Student: The target is the isochorismatase-like domain-containing protein from Thermoplasma, with this sequence: MAIWKRMHQPEYRINDLDFVPSESAIIVMNPDEEAFKHSFSKFEFITSMQVLKKAASKYSIPLIGIRREYRNSRTTEYIMRKQQQKMISLMSPSSFDEEYLRQFRILDLQSSYTVYSEDIFTSDEVARKLDAMNVKSILISGFYTESDVYVSAVEALIHDYFPFVVSDATSTISERVYFEALDLLAQHVEVIDSRDLIRVWGID
The binder is a 71-residue minibinder, and the first parent reads: MKKTKAELMIEAGIMQAYLEQEPSDEEVRRLVRENEEVFRRLAENIDPSELTSDEREVYLHMMEVWREFGG

Predicted structure:
């Protein structure tokens, strides 16, 4: 796999950080069909998300969907225009794209919270929910790698959580932008993938 | 209901993630035994020319594993 090969880990280690299931929550950013349809790595996202859901089920880890919406503000039109410009990029189609969309629907990833920023911690409701759960580690997944995922992962660290970006459970429109975002994220937070969860938490 | 070609590929992707953790030969044999029907159906029903580069890489690795450890 291009993603799994490029992020392969002779130097990557899960070490003594607070990375245990009972102290973890999983966040799925913007789990909607439009984001998935435009992502370049549908196959990898589906397989990785099935691993995350197995982990959540096995260890009763909270899996929390968060959706960003636009509010009426003076920058809203600018923000929406920037998002639409991203959507122009071409993608490599798979003969299975329709079935991957069906599999995405079967995952049934529900958004429990709405936020109005790429930074989920600007929502008092989300911040209080995470604090009330008394978790130490946040596994961050979803869309898009370089935007909501990126911003919220860095902000989780600032809010005294250990963020783990589950790289193959994130995606975006451009493969190039995806890897650029992960390279920068790795300077701030732990970047892992579903293979790490299989190994560390014993997921089949 | 029989798994679709896409579902077979998703199963292959999950097995690929497991195999990239470099399990022992005995653990690989167990994986193959436990998933024999998935391997057989991948071999019989998937045309690698229809796959993307990333899907094909996983498929070809599964066929190599099947050849080495399977029936």
């Amino acid at each position: 796999m291009a993603i799994w090969k490029r992020m392969h880990q002779p130097e990557y280690r899960i070490n003594d950080l607070d990375f245990v299931p009972s102290e973890s929550a999983i966040i799925v950013m913007n789990p909607d069909e439009e984001a998935f349809k435009h992502s370049f790595s549908k196959f990898e996202f589906i397989t990785s998300m099935q691993v995350l859901k197995k982990a959540a089920s096995k260890y009763s880890i909270p899996l929390i969907g968060i959706r960003r919406e636009y509010r009426n503000s003076r920058t809203t039109e600018y923000i929406m225009r920037k998002q639409q410009q991203k959507m122009i990029s071409l993608m490599s189609p798979s003969s299975f794209d329709e079935e991957y969309l069906r599999q995405f629907r079967i995952l049934d990833l529900q958004s429990s919270y709405t936020v109005y920023s790429e930074d989920i911690f600007t929502s008092d409701e989300v911040a209080r929910k995470l604090d009330a759960m008394n978790v130490k580690s946040i596994l961050i997944s979803g869309f898009y790698t370089e935007s909501d995922v990126y911003v919220s992962a860095v902000e989780a660290l600032i809010h005294d959580y250990f963020p783990f970006v589950v790289s193959d459970a994130t995606s975006t429109i451009s493969e190039r932008v995806y890897f650029e975002a992960l390279d920068l994220l790795a300077q701030h937070v732990e970047v892992i993938d579903s293979r790490d969860l299989i190994r560390v938490w014993g997921i089949d | 209901m029989k798994k679709t070609k896409a579902e077979l590929m998703i199963e292959a992707g999950i097995m690929q993630a497991y195999l990239e953790q470099e399990p022992s030969d005995e653990e690989v044999r167990r994986l193959v035994r436990e998933n024999e029907e998935v391997f057989r159906r991948l071999a019989e029903n998937i045309d690698p020319s229809e796959l993307t580069s990333d899907e094909r890489e996983v498929y070809l690795h599964m066929m190599e594993v099947w050849r080495e450890f399977g029936g």
How does this starting design sit on the target?

Tutor: Mostly through its first helix, with help from its third. On helix 1, the binder's Ile10 packs against the target's Ile46, Thr47, Tyr100 and Gln103, Ile14 covers Thr47 and Gln50, and Glu20 forms a salt bridge with the target's Arg195. On helix 3, the binder's Glu55 hydrogen-bonds to the target's Ser94 and Tyr100 and packs on Phe43 and Phe96, while Val58 also rests on Phe43. So the site mixes greasy patches with charged and polar spots. None of this has been tested at the bench: the structures and the effects of every substitution are model predictions.

Student: Take p.Ala17Leu. Ala17 is on the binder's helix 1 and only grazes the target's Ser194, Arg195 and Ile198. Could this substitution give the binder a tighter hold on the target?

Tutor: Yes, a tighter hold is predicted, so Leu17 joins the parent. Leu17 packs on the target's Trp4, Arg195 and Ile198. The likely reason is size: a larger greasy side chain covers surface that Ala leaves mostly open.

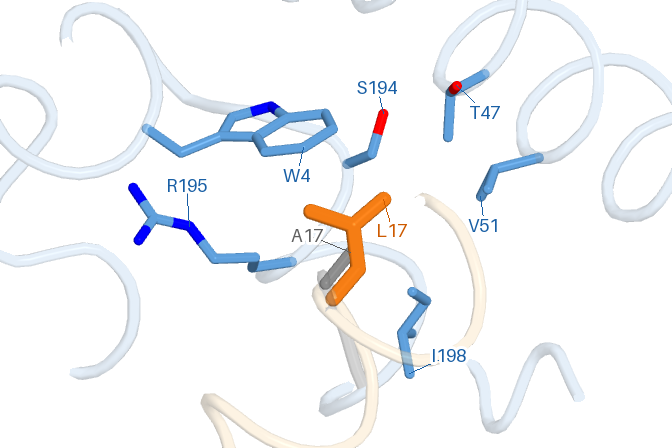
Close-up of p.Ala17Leu, with the old side chain in gray, the new one in orange and the target's Trp4, Arg195 and Ile198 among the residues in blue. In every panel, a dashed line is a polar contact in that particular model; the discussion ignores those that don't recur across predictions.

Student: Next is p.Glu57Tyr, on helix 3. The binder's Glu57 hydrogen-bonds to the backbone of the target's Met1 and packs on Met1 and Lys5. Does the substitution help or hurt?

Tutor: Neither, according to the prediction, and Glu57 stays. Tyr57 packs on the target's Ala2 and Lys5 instead. Perhaps the contacts gained by the aromatic ring make up for the lost hydrogen bond and charge.

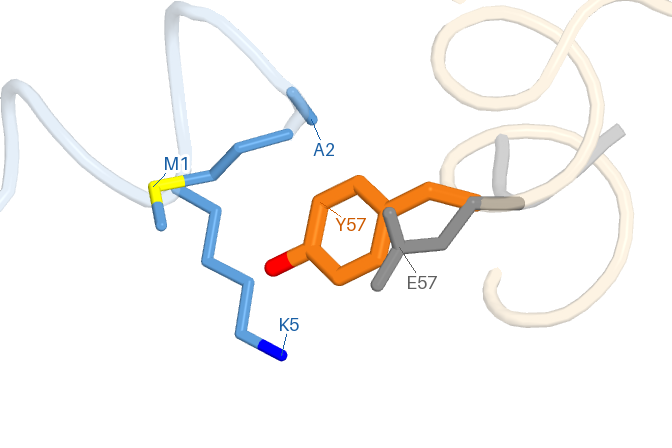
Close-up of p.Glu57Tyr beside the target's Met1, Ala2 and Lys5.

Student: What about p.Ile14Tyr? In the parent, the binder's Ile14 packs on the target's Gln50 from helix 1. Would this make the binder better?

Tutor: Probably not; it looks worse in the prediction, and Ile14 is kept. Tyr14 leaves Gln50 and packs on the target's Val51 and Lys54. Tyr is bulkier than Ile, and this spot may not accommodate it without giving up the original contact.

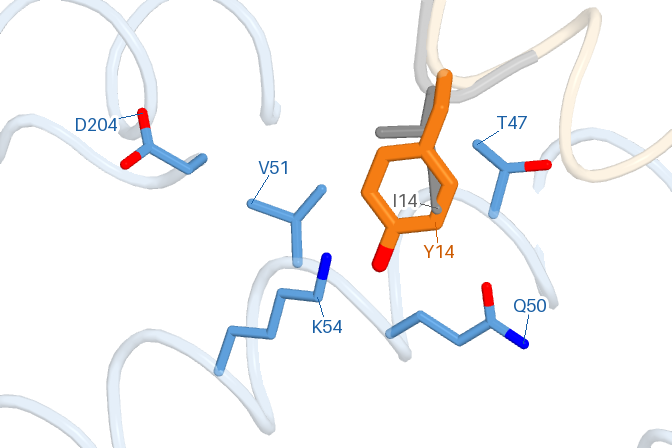
Close-up of p.Ile14Tyr, with the target's Gln50, Val51 and Lys54 among the residues drawn.

Student: Now p.Gln21Met, further along helix 1. The side chain of the binder's Gln21 hydrogen-bonds to the backbone of the target's Arg195. If this substitution were made, would binding to the target suffer?

Tutor: No, it is predicted to hold steady, and the parent is unchanged. Met21 can't make that hydrogen bond, but it packs on the target's Arg195 and Arg199. Greasy contact seems to stand in for the polar one.

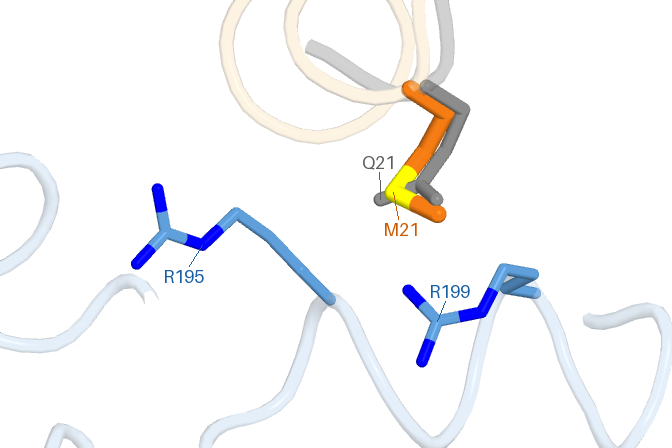
Close-up of p.Gln21Met next to the target's Arg195 and Arg199.

Student: Consider p.Ile10Tyr. The binder's Ile10 packs on the target's Ile46, Tyr100 and Gln103. Assuming this design were built, would it beat the parent at binding the target?

Tutor: Probably not; it is predicted to fall far short, so Ile10 remains. The model can't place the altered binder reliably, which leaves no trustworthy new contacts to describe. Tyr is longer than Ile, and the space here may be too snug for it.

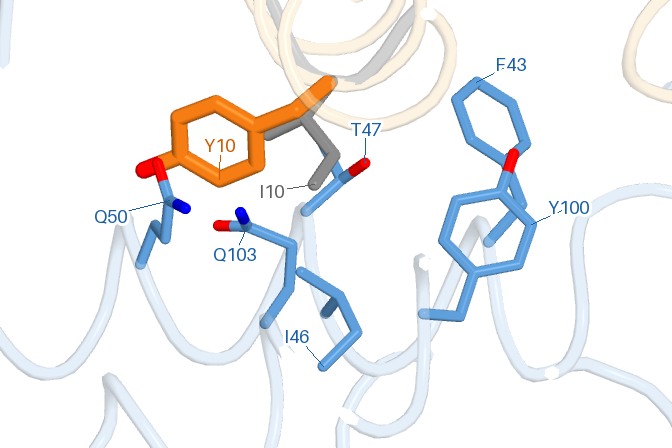
Close-up of p.Ile10Tyr, laid onto the earlier design's pose, with the target's Ile46, Tyr100 and Gln103 among the residues drawn.

Student: And p.Glu55Lys, on helix 3? The binder's Glu55 packs on the target's Phe43 and Tyr100 and hydrogen-bonds to Tyr100. Could the substitution cost the binder some of its grip on the target?

Tutor: Yes, the predicted grip loosens badly, and Glu55 stays. Again the model settles on no dependable arrangement. The substitution swaps a negative charge for a positive one, so the interaction Glu55 has with Tyr100 is probably lost.

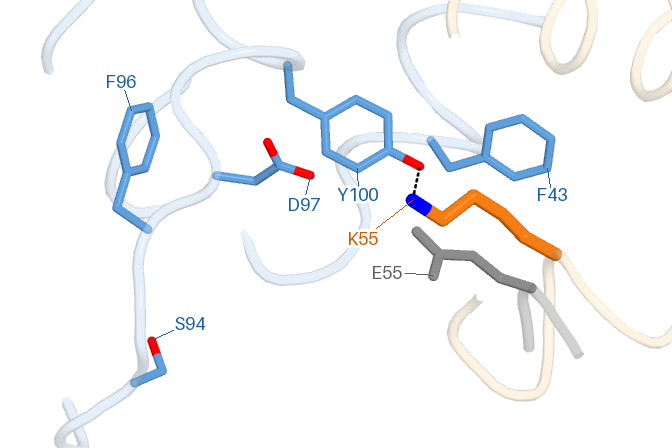
Close-up of p.Glu55Lys, with the target's Phe43 and Tyr100 among the residues drawn.

Student: Back to position 17 with p.Leu17Tyr. The parent's Leu17 packs on the target's Trp4, Arg195 and Ile198. Could Tyr give the binder a tighter hold on the target?

Tutor: No, a looser hold is predicted, and Leu17 is retained. Tyr17 gains a hydrogen bond to the target's Asp168 and still packs on Arg195 and Ile198, but loses Trp4. The more polar side chain may simply suit this greasy patch less well than Leu.

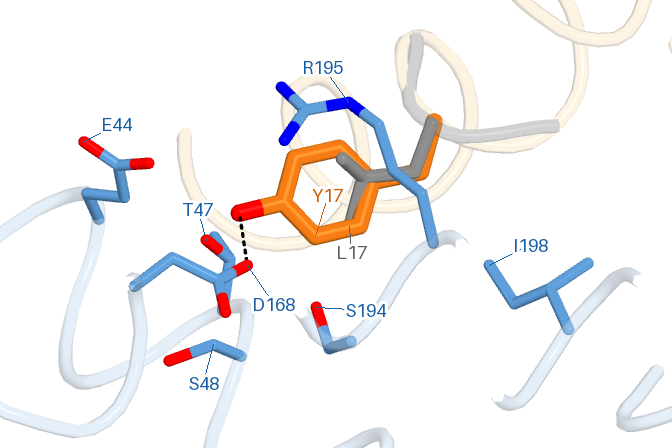
Close-up of p.Leu17Tyr, with the target's Asp168, Arg195 and Ile198 among the residues drawn.

Student: Then p.Glu7Tyr, near the start of helix 1. The binder's Glu7 hydrogen-bonds to the target's Gln103 and packs on it. Does the substitution help or hurt?

Tutor: Neither; the prediction is about level, and the parent keeps Glu7. Tyr7 makes only slight contact with Gln103, so the original hydrogen bond seems dispensable. Nearby, the backbone of the binder's Lys5 picks up a hydrogen bond to the target's Glu99, which may compensate.

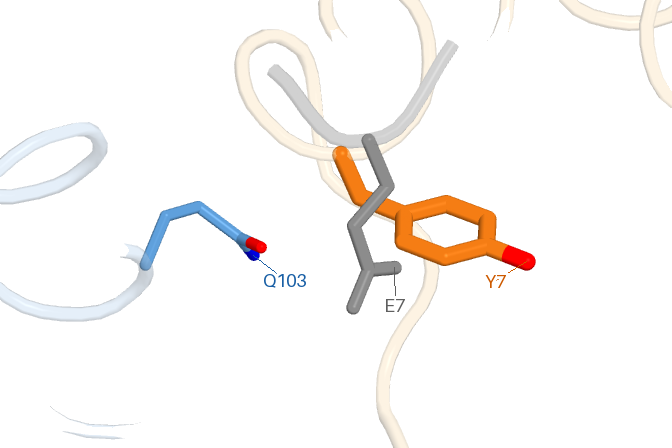
Close-up of p.Glu7Tyr and the target's Gln103.

Student: Next, p.Asp54Ser, at helix 3. The binder's Asp54 packs on the target's Met1 and hydrogen-bonds to the backbone of Ala2, but it also lies close to the target's Glu44, which has the same charge. Would the substitution make the binder better?

Tutor: Probably, yes: it is predicted to improve, and Ser54 joins Leu17 in the parent. Ser54 hydrogen-bonds to the target's Glu44. Removing a negative charge next to another is the likely benefit, even though the contacts with Met1 and Ala2 go.

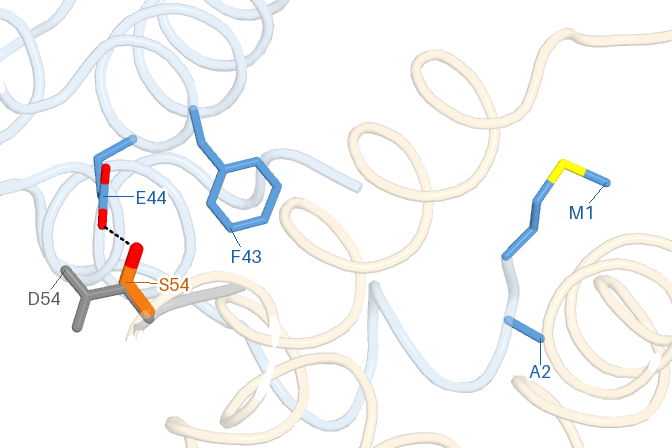
Close-up of p.Asp54Ser, with the target's Met1, Ala2, Phe43 and Glu44.

Student: Position 55 again, with p.Glu55Tyr. In this parent, the binder's Glu55 packs on the target's Phe43, Phe96 and Tyr100 and hydrogen-bonds to Ser94 and Tyr100. If the substitution were made, would binding to the target suffer?

Tutor: Yes, binding is predicted to suffer heavily, and Glu55 stays. The model finds no pose it can trust. Tyr, like Lys, lacks Glu's negative charge, which this polar spot among aromatic residues appears to need.

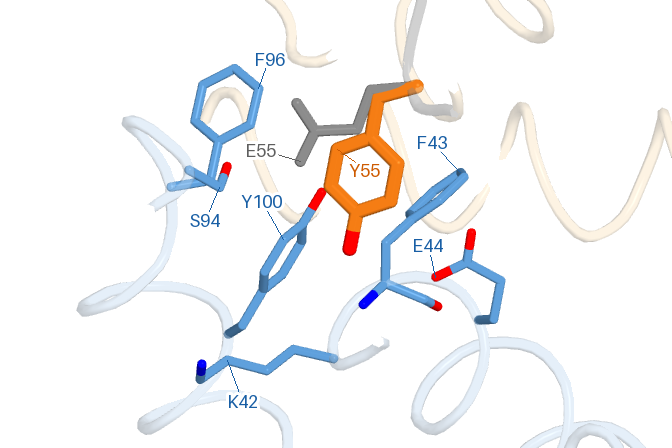
Close-up of p.Glu55Tyr, laid onto the earlier design's pose, with the target's Phe43, Ser94, Phe96 and Tyr100 among the residues drawn.

Student: How about p.Glu7Arg? The binder's Glu7 hydrogen-bonds to the target's Gln103. Assuming this design were built, would it beat the parent at binding the target?

Tutor: Probably not; it is predicted to fall far short, and Glu7 is kept. Arg7 makes only marginal contact with Gln103, but so does Tyr7, which holds level. Losing that contact therefore can't explain the drop. The positive charge may be the problem, though the contacts don't show why.

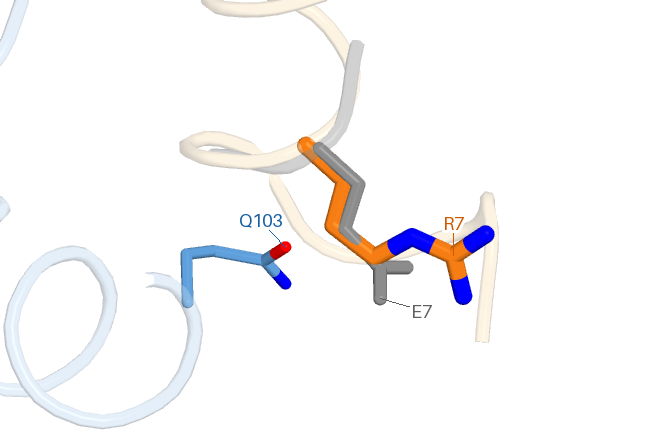
Close-up of p.Glu7Arg and the target's Gln103.

Student: Then p.Ile10Met. The binder's Ile10 packs on the target's Ile46, Tyr100 and Gln103. Could this substitution cost the binder some of its grip on the target?

Tutor: Yes, a large loss of grip is predicted, and Ile10 stays. Met10 packs on the target's Ile46, Thr47 and Gln103 but no longer on Tyr100. Met is greasy like Ile, so greasiness alone isn't enough; its longer, more flexible chain may fit less well.

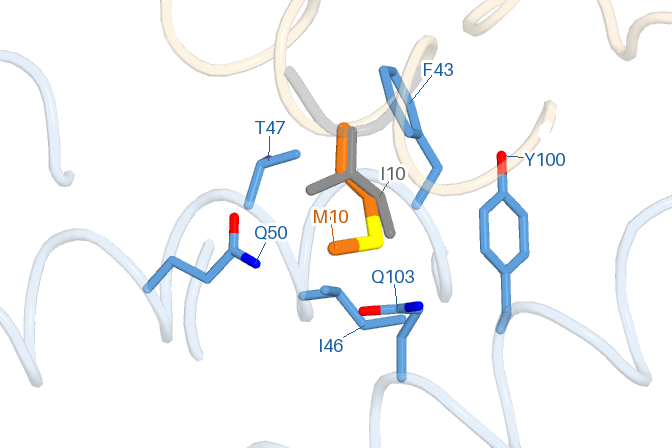
Close-up of p.Ile10Met, with the target's Ile46, Thr47, Tyr100 and Gln103 among the residues drawn.

Student: What of p.Lys5Trp, near the start of helix 1? The binder's Lys5 packs on the target's Phe96. Could Trp give the binder a tighter hold on the target?

Tutor: No, a much looser hold is predicted, and Lys5 remains. The binder takes up a different pose, in which Trp5 has no lasting contact with the target. Trp's bulk may be hard to accommodate here.

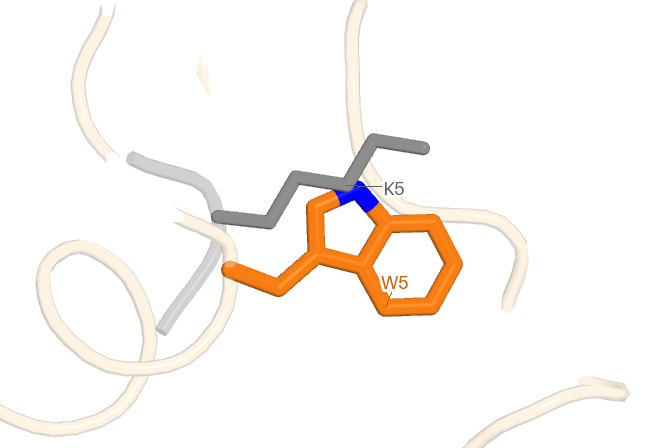
Close-up of p.Lys5Trp, with the old binder laid onto the new pose and no target residue near enough to draw.

Student: Now p.Arg41Gln, on helix 2. The binder's Arg41 has no steady contact with the target. Does the substitution help or hurt?

Tutor: It helps, by prediction, and Gln41 joins Leu17 and Ser54 in the parent. Gln41 doesn't touch the target either. The pose shifts: the backbone of the binder's Ala6 gains a hydrogen bond to the target's Glu99, while Glu7 loses its hydrogen bond to Gln103. These contacts don't clearly explain the gain.

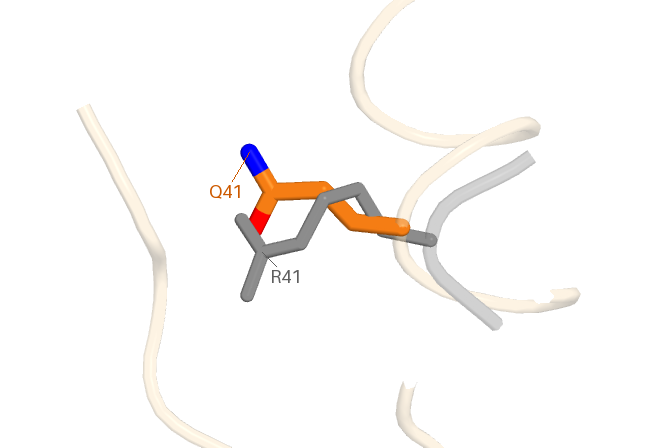
Close-up of p.Arg41Gln, where no target residue lies near enough to draw.

Student: With that new parent, p.Ile10Met can be asked about again. The binder's Ile10 still packs on the target's Ile46, Tyr100 and Gln103. Would Met make the binder better this time?

Tutor: Probably not; it looks far worse in the prediction, as it does in the earlier parent. Ile10 stays. This time the model gives no reliable placement at all, which again suggests that Met's longer chain is a poor substitute.

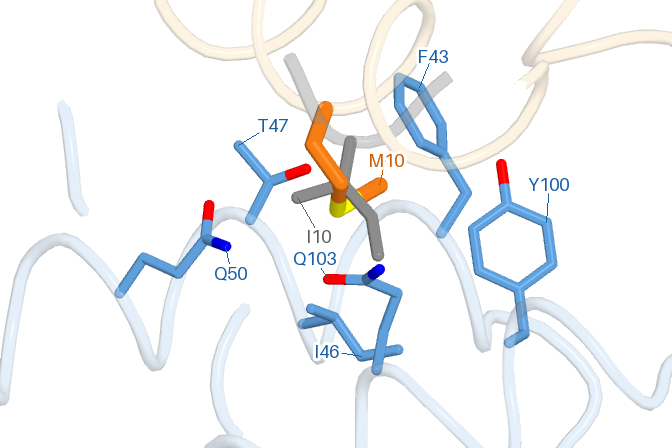
Close-up of p.Ile10Met in the newer parent, with the target's Ile46, Tyr100 and Gln103 among the residues drawn.

Student: Next door is p.Ala6Val. The binder's Ala6 packs on the target's Glu99 and Tyr100, and its backbone hydrogen-bonds to Glu99. If the substitution were made, would binding to the target suffer?

Tutor: No, it is predicted to hold steady, and Ala6 stays in the parent. Val6 still packs on Glu99 and Tyr100, though the backbone hydrogen bond disappears. The change is small and stays greasy, which may be why little happens.

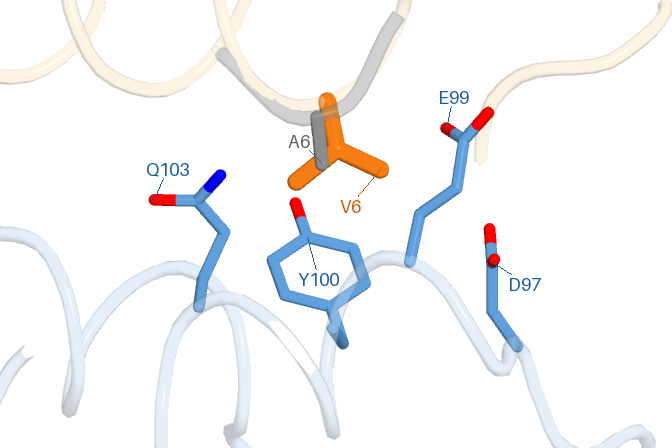
Close-up of p.Ala6Val, with the target's Glu99 and Tyr100 among the residues drawn.

Student: And p.Ile10Phe? The binder's Ile10 has the same three partners, the target's Ile46, Tyr100 and Gln103. Assuming this design were built, would it beat the parent at binding the target?

Tutor: Probably not; it is predicted to fall far short, and Ile10 is kept. The model can't settle on a credible pose. Phe is greasy but larger than Ile, in keeping with a spot that has little room to spare.

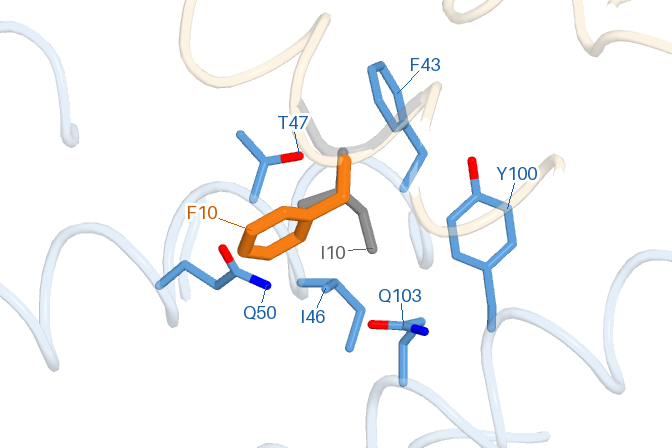
Close-up of p.Ile10Phe, laid onto the earlier design's pose, with the target's Ile46, Tyr100 and Gln103 among the residues drawn.

Student: Which design is the overall best, then?

Tutor: The parent carrying p.Ala17Leu + p.Asp54Ser + p.Arg41Gln, predicted to be far better than the starting design. Its sequence is: MKKTKAELMIEAGIMQLYLEQEPSDEEVRRLVRENEEVFRQLAENIDPSELTSSEREVYLHMMEVWREFGG

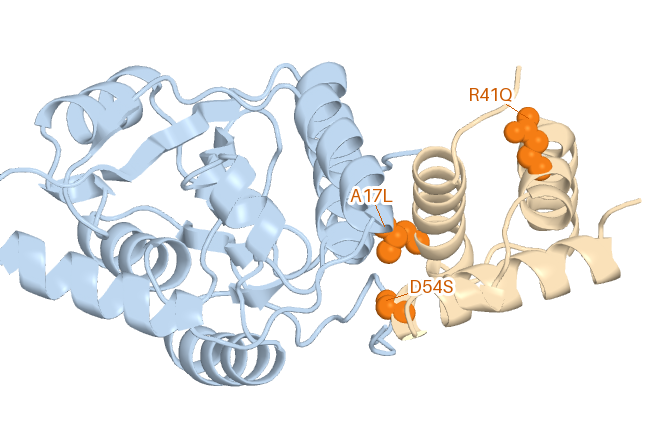
The whole final complex, with the target in pale blue, the binder in pale orange and the side chains that differ from the start as orange spheres.

Student: So what does this target want from a binder?

Tutor: The predictions favor a snug, greasy helix 1 with a few well-placed polar groups. Position 10 matters most clearly: keep Ile against the target's Ile46, Tyr100 and Gln103, since Tyr, Met and Phe all do badly. Ile also beats Tyr at position 14, and at 17 Leu beats both Ala and Tyr beside the target's Arg195 and Ile198.

On helix 3, position 55 calls for Glu near the target's Phe43 and Tyr100; neither Lys nor Tyr replaces it. At 54, an uncharged polar Ser suits the target's Glu44 better than Asp, so avoid placing negative charge there.

Near the start of helix 1, avoid Trp at 5 and Arg at 7. Positions 6, 7, 21 and 57 each tolerate at least one substitution, so they offer some freedom. The salt bridge from the binder's Glu20 to the target's Arg195 persists throughout the final design's history of parents, but no substitution tests it. Finally, Gln41 is a reminder that a residue away from the interface can matter in the prediction, for reasons the contacts leave open.